Sequence edits to a minibinder against a bacterial DUF433 domain-containing protein

The target is a bacterial DUF433 domain-containing protein: MLTIESINLITTDPAVRGGRPCIAGTGLRVIDIAMAALFHQRAPGEIAADYDLSLAEVHAALAYYYQYKEAMDADIRAVITSADALKAERIGSRGPSLLSR

Starting binder: MSRRRRGRRLALPPRFHDVFEEFYEDQEYWVLINLDDGDDPERYGKIFVRVMRRRAREEGNEALAELADYIEEEVLDDLMEIVVEMIEEALAR

This is the structural model for those sequences.
Amino acid sequence: MLTIESINLITTDPAVRGGRPCIAGTGLRVIDIAMAALFHQRAPGEIAADYDLSLAEVHAALAYYYQYKEAMDADIRAVITSADALKAERIGSRGPSLLSR
Amino acid sequence: MSRRRRGRRLALPPRFHDVFEEFYEDQEYWVLINLDDGDDPERYGKIFVRVMRRRAREEGNEALAELADYIEEEVLDDLMEIVVEMIEEALAR
Repeated sequence: MLTIESINLITTDPAVRGGRPCIAGTGLRVIDIAMAALFHQRAPGEIAADYDLSLAEVHAALAYYYQYKEAMDADIRAVITSADALKAERIGSRGPSLLSR
Repeated sequence: MSRRRRGRRLALPPRFHDVFEEFYEDQEYWVLINLDDGDDPERYGKIFVRVMRRRAREEGNEALAELADYIEEEVLDDLMEIVVEMIEEALAR
């Protein structure tokens, strides 16, 4: 007899991070985990320790990322574009220092 | 002109200035990406310190490790407020 089992660790809620997929109860986006793993090349155990998550939560986020990769990559590009715009606004020439002189 | 205080800056002891600027440039996208609209600054601040400590361990960088301790203990709230203000100013344009 076939039974389908769910893993209920990834949620969307319009009130949380603009409805972007998050690890349930955390506000941490799937794309946050994906960027740590793929762009910063962190192992799942390192991500779990640094982000205070279970390995199940980390792997659920990565599974969700790969399942919906095209949409997730579009979200990552949008976030990077937004970050570049914030950086550009602060400089006019060079990036601003956060430190007082 | 606006009555708002213009871009506030973080006060760190001079011994940390070079290592902070180096680390911040390497992690700038991470910080900005993780602190976009409506996120939890306190949680992301803790992640920022943990990533800094991991980097310090990987590189054998004692100054970066000391900076991570100083940030967590003395200025984390100020740092997160400055980053949130920077993002809010950009979004208001």

Binding was never measured, and all structures and outcomes here are computed predictions.

Step 1. R43Y replaces a binder arginine in helix 2 that rests against target Leu28. Introduced into the starting binder, the first incumbent, it is a predicted setback for binding. The variant cannot be placed reliably on the target, so the cause remains open.

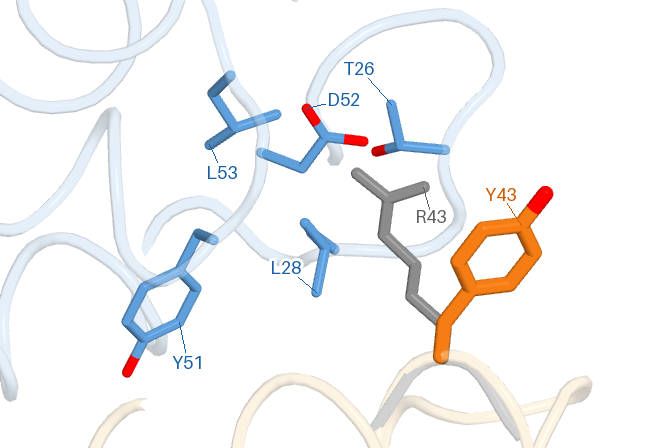
R43Y overlaid on the earlier pose near target Thr26, Leu28 and Tyr51, with the old side chain gray, the new one orange and target residues blue. In every panel, a dashed line is a polar contact in that particular model; the description keeps to bonds found in a majority of the models.

Step 2. W30M changes a helix 1 tryptophan that contacts target His40. Taken on its own, it is predicted to favor binding and is carried forward. Met30 lies against target Met35, suggesting that a flexible hydrophobic chain fits here better than a bulky ring.

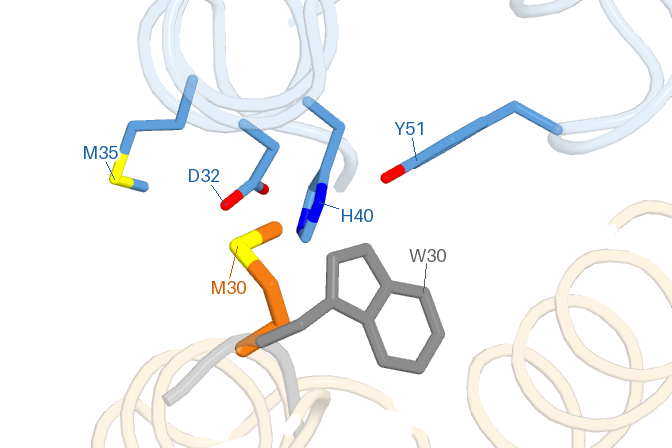
W30M with target Met35 and His40.

Step 3. I47E replaces the helix 2 isoleucine lying against target Tyr51. It appears strongly detrimental to predicted binding. No dependable pose emerges, but burying a charge against the aromatic ring, near target Asp50, is plausibly costly.

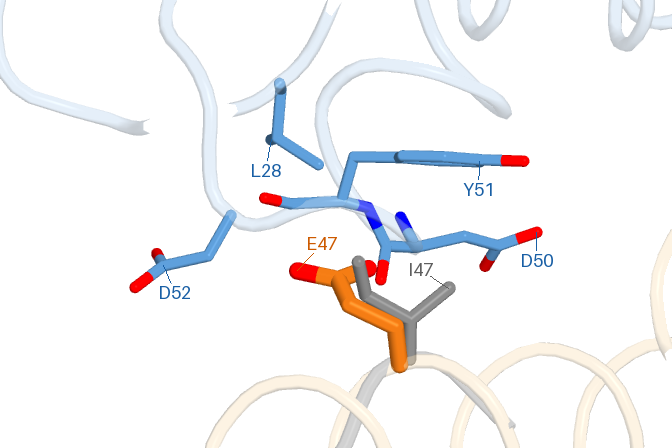
I47E overlaid on the earlier pose near target Asp50, Tyr51 and Asp52.

Step 4. D37E lengthens a helix 1 aspartate that forms salt bridges with target Arg17, Arg20 and Arg29. In the incumbent, it is a setback for modelled binding. Glu37 keeps the charge but has no stable partner, so this arginine cluster probably requires the shorter reach of aspartate.

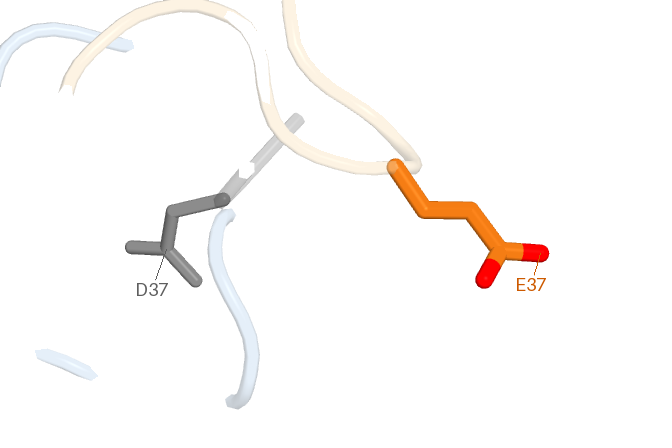
D37E with the old binder overlaid on the new pose and no target residue close enough to draw.

Step 5. L32D replaces a helix 1 leucine touching target Ala83, Leu86 and Lys87. By itself, it is expected to disfavor binding. The binder shifts, and its Asp32 pairs with target Arg17. That salt bridge apparently cannot repay the lost hydrophobic contact with the target helix.

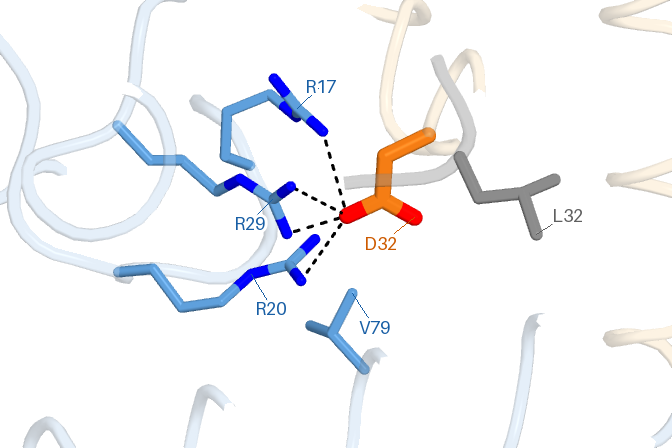
L32D near target Arg17, Arg20 and Arg29, with the old binder overlaid on the new pose.

Step 6. G38D adds a side chain to a loop glycine that only grazes target Arg17. It appears highly detrimental to computed binding. Asp38 still only grazes that arginine, while the pose moves and binder Leu12 and His17 lose target Leu99. Glycine may permit a turn that aspartate strains.

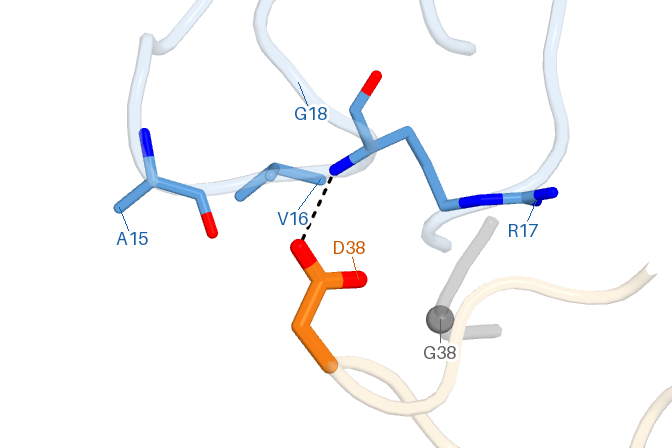
G38D with target Val16, Arg17 and Gly18.

Step 7. L12H alters a leucine in the binder's N-terminal loop that contacts target Leu99. Introduced here, it is a predicted setback. In the shifted pose His12 has no lasting contact, and binder His17 also leaves Leu99. The more polar ring probably disrupts the enclosure of this target leucine.

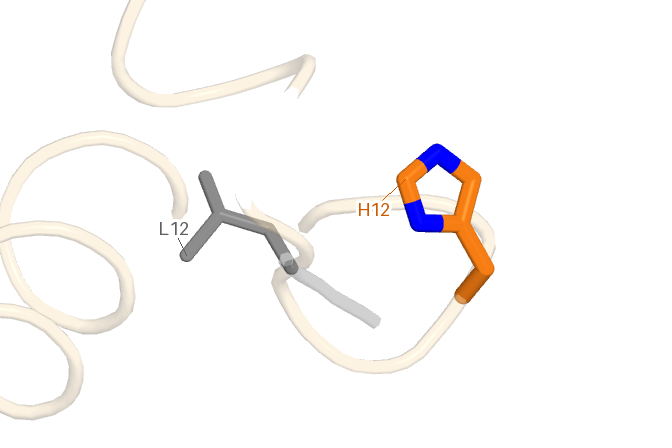
L12H with the old binder overlaid on the new pose and no target residue within drawing range.

Step 8. R50K exchanges a helix 2 arginine resting on target Asp50 for another basic residue. Taken alone, it appears to disfavor modelled binding. Lys50 keeps the contact, but the pose shifts and binder Leu91 loses target Leu86. The local contacts do not explain the preference for arginine.

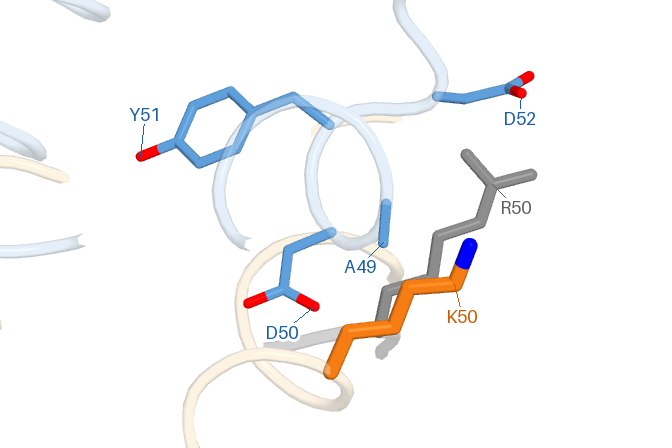
R50K with target Asp50 and Asp52.

Step 9. D36Q neutralizes a helix 1 aspartate that hydrogen-bonds to target Ser82 and touches Leu86. It appears beneficial to predicted binding and joins W30M in the incumbent. Gln36 retains both contacts, and binder Met30 now reaches target His40. A neutral amide may be easier than a carboxylate to accommodate beside a leucine.

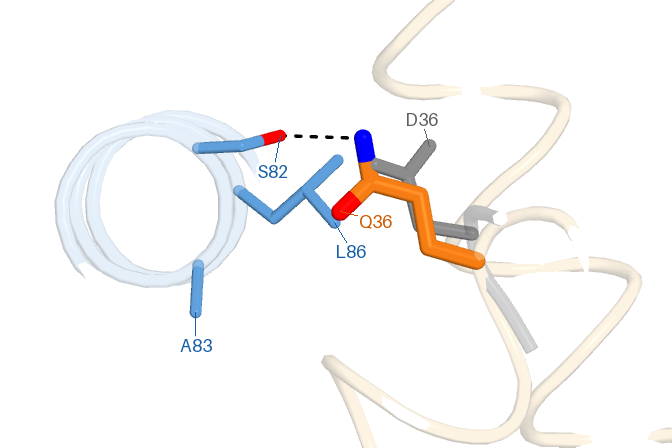
D36Q with target Ser82, Ala83 and Leu86.

Step 10. M86I changes a helix 3 methionine touching target Arg90 and Leu98. In this binder it is a neutral change for predicted binding, and the incumbent stands. Ile86 contacts target Arg90 and Arg94. Gains and losses may cancel, as binder Glu85 forms a salt bridge with target Arg94 while binder Asp37 loses one with target Arg17.

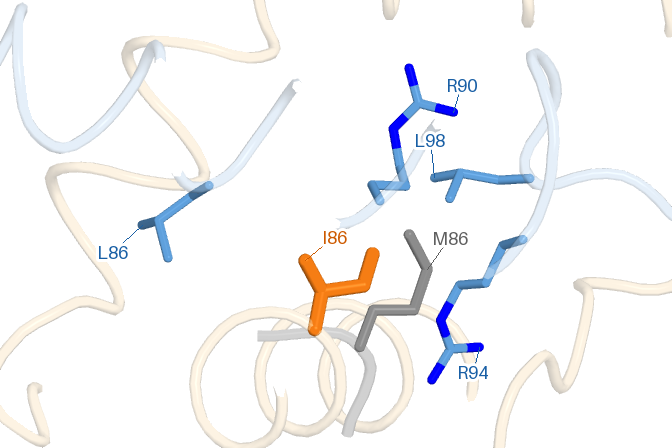
M86I with target Arg90, Arg94 and Leu98.

Step 11. N34K replaces a helix 1 asparagine in marginal contact with target Arg17 and Asp32. On its own, it is predicted to disfavor binding strongly. Lys34 reaches target Asp32, hydrogen-bonds to Tyr51 and makes a backbone hydrogen bond with Arg17. These gains do not explain the result, although a positive charge crowded near the target's arginines may be costly.

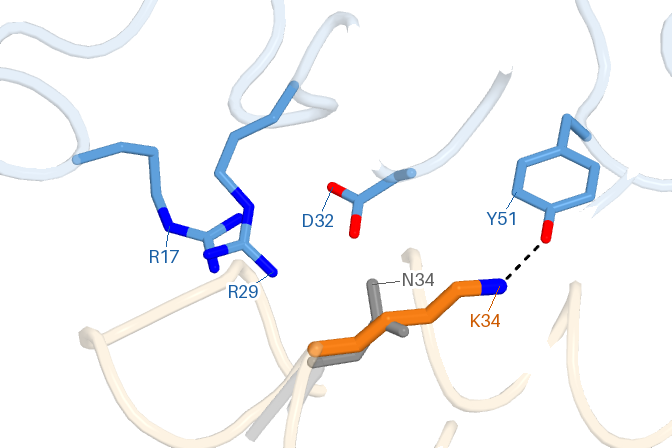
N34K with target Arg17, Arg29, Asp32 and Tyr51.

Step 12. I87V trims a helix 3 isoleucine that meets target Leu86. It appears detrimental to computed binding. Val87 makes no consistent contact, though binder Ala90 now touches that leucine. Valine is probably too short to fill the space.

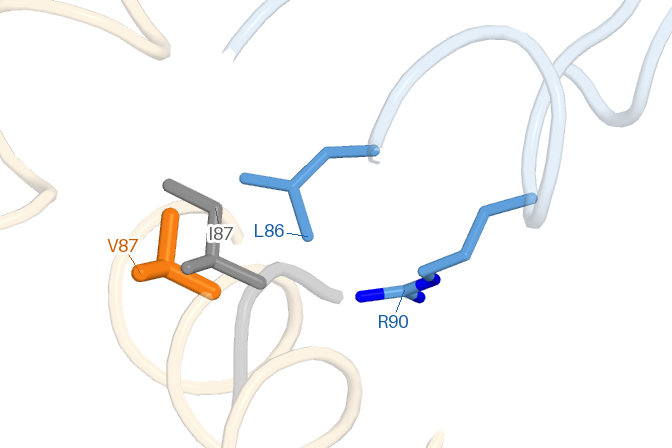
I87V with target Leu86 and Arg90.

Step 13. E28F replaces a helix 1 glutamate that lies along target Lys87 and forms a salt bridge with Arg90. Introduced into the incumbent, it is a large predicted setback. Phe28 finds no stable partner, which suggests that this basic patch needs a complementary charge.

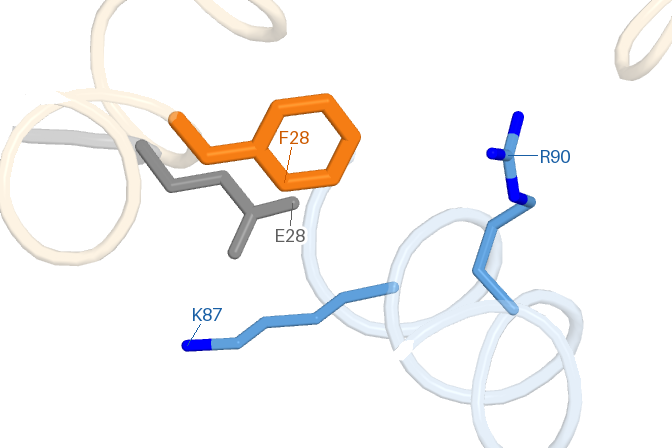
E28F with target Lys87 and Arg90.

Step 14. E21Q removes the charge from a helix 1 glutamate that hydrogen-bonds to target Ser97 and touches Leu99. Taken alone, it is predicted to be binding-neutral and is not kept. Gln21 contacts target Pro96 instead, and binder Val83 reaches target Leu98, perhaps offsetting the lost contacts.

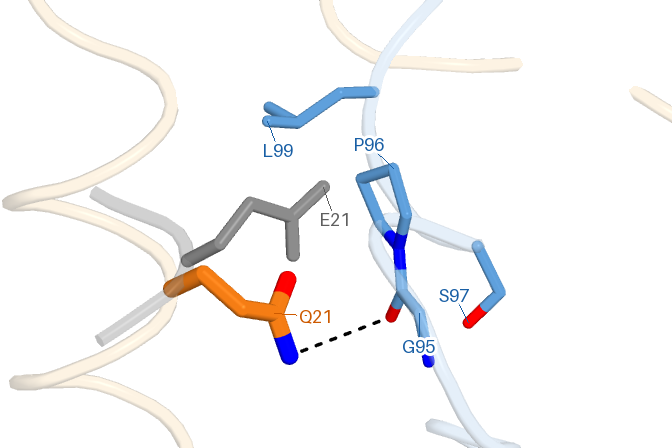
E21Q with target Pro96, Ser97 and Leu99.

Step 15. M86R puts a charge in place of the helix 3 methionine contacting target Arg90 and Leu98. It appears detrimental to modelled binding. Arg86 keeps target Leu98 and hydrogen-bonds to the backbone of Pro96 and Ser97. Since isoleucine is tolerated, the likely penalty is positive charge near target Arg90 and Arg94.

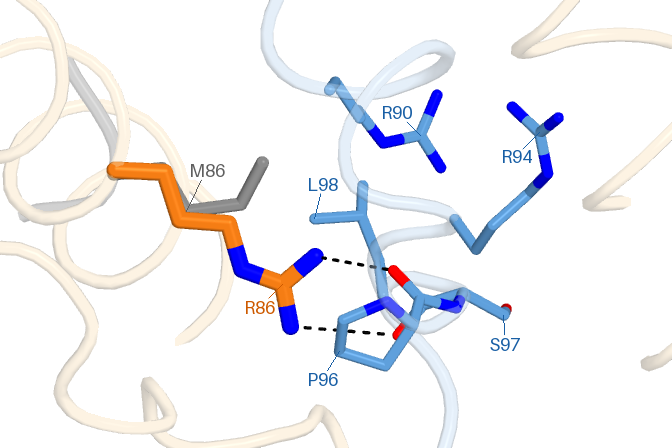
M86R with target Arg90, Arg94, Pro96, Ser97 and Leu98.

Step 16. Y24L replaces a helix 1 tyrosine lying against target Leu98. In the incumbent, it is a setback for predicted binding. Leu24 only brushes target Leu99, the pose shifts, and binder Arg9 loses target Ser97, Leu98 and Leu99. The larger ring probably helps hold the target's C-terminal tail in place.

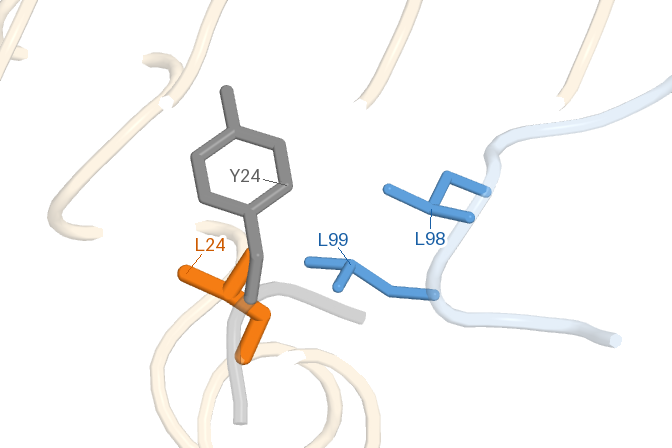
Y24L with target Leu98 and Leu99.

Step 17. D39F changes an aspartate, in the loop between helices 1 and 2, that has no persistent target contact. By itself, it is expected to favor binding and enters the incumbent. Phe39 settles against target Arg17, Gly27 and Leu28, and binder Asn34 gains hydrogen bonds to target Arg17 and Asp32. Binder Arg43 loses target Leu28, but the ring probably suits that nonpolar surface better.

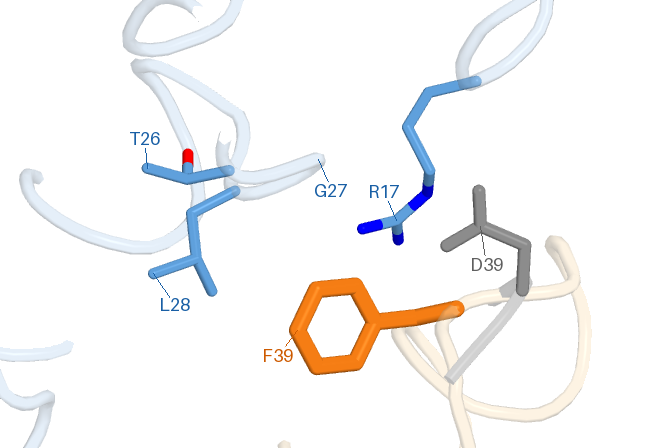
D39F with target Arg17, Gly27 and Leu28.

Step 18. D37Q replaces the helix 1 aspartate now paired with target Arg17 and Arg29. It appears detrimental to predicted binding. Gln37 touches target Arg17 and Arg20 and hydrogen-bonds to Arg29, but the salt bridges disappear, as do the hydrogen bonds binder Asn34 had just gained. Together with D37E, this suggests that both charge and length matter.

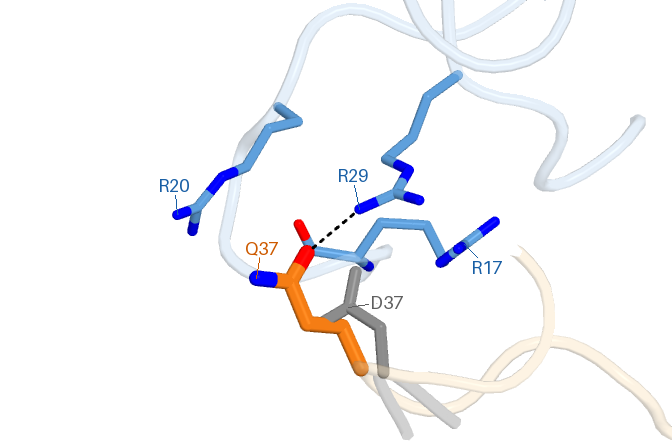
D37Q with target Arg17, Arg20 and Arg29.

The best design is W30M+D36Q+D39F, predicted to bind far better than the start and with a confidently modelled interface: MSRRRRGRRLALPPRFHDVFEEFYEDQEYMVLINLQDGFDPERYGKIFVRVMRRRAREEGNEALAELADYIEEEVLDDLMEIVVEMIEEALAR

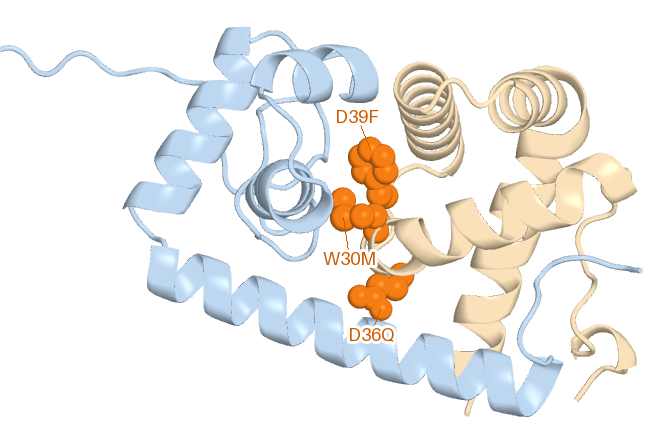
The final complex, with the target pale blue, the binder pale orange and the side chains of W30M+D36Q+D39F as orange spheres.

The predictions favor a binder that wraps target Leu98 and Leu99 in nonpolar side chains, including leucine at 12 and an aromatic ring at 24. They also favor full-sized hydrophobic residues at binder 32 and 87, against the target helix around Leu86, and at 47, against target Tyr51. Flexible Met30 suits target Met35, neutral Gln36 suits target Ser82 and Leu86, and aromatic Phe39 suits the surface around target Leu28. Acidic residues are favored where they meet basic partners, with short Asp37 at target Arg17 and Arg29, and Glu28 at target Lys87 and Arg90.

On the binder, the predictions also favor keeping Gly38, Arg43 and Arg50, and they tolerate glutamine at 21 and isoleucine at 86. They argue against acids at 32, 38 or 47, positive charge at 34 or 86, and smaller side chains at 24 or 87.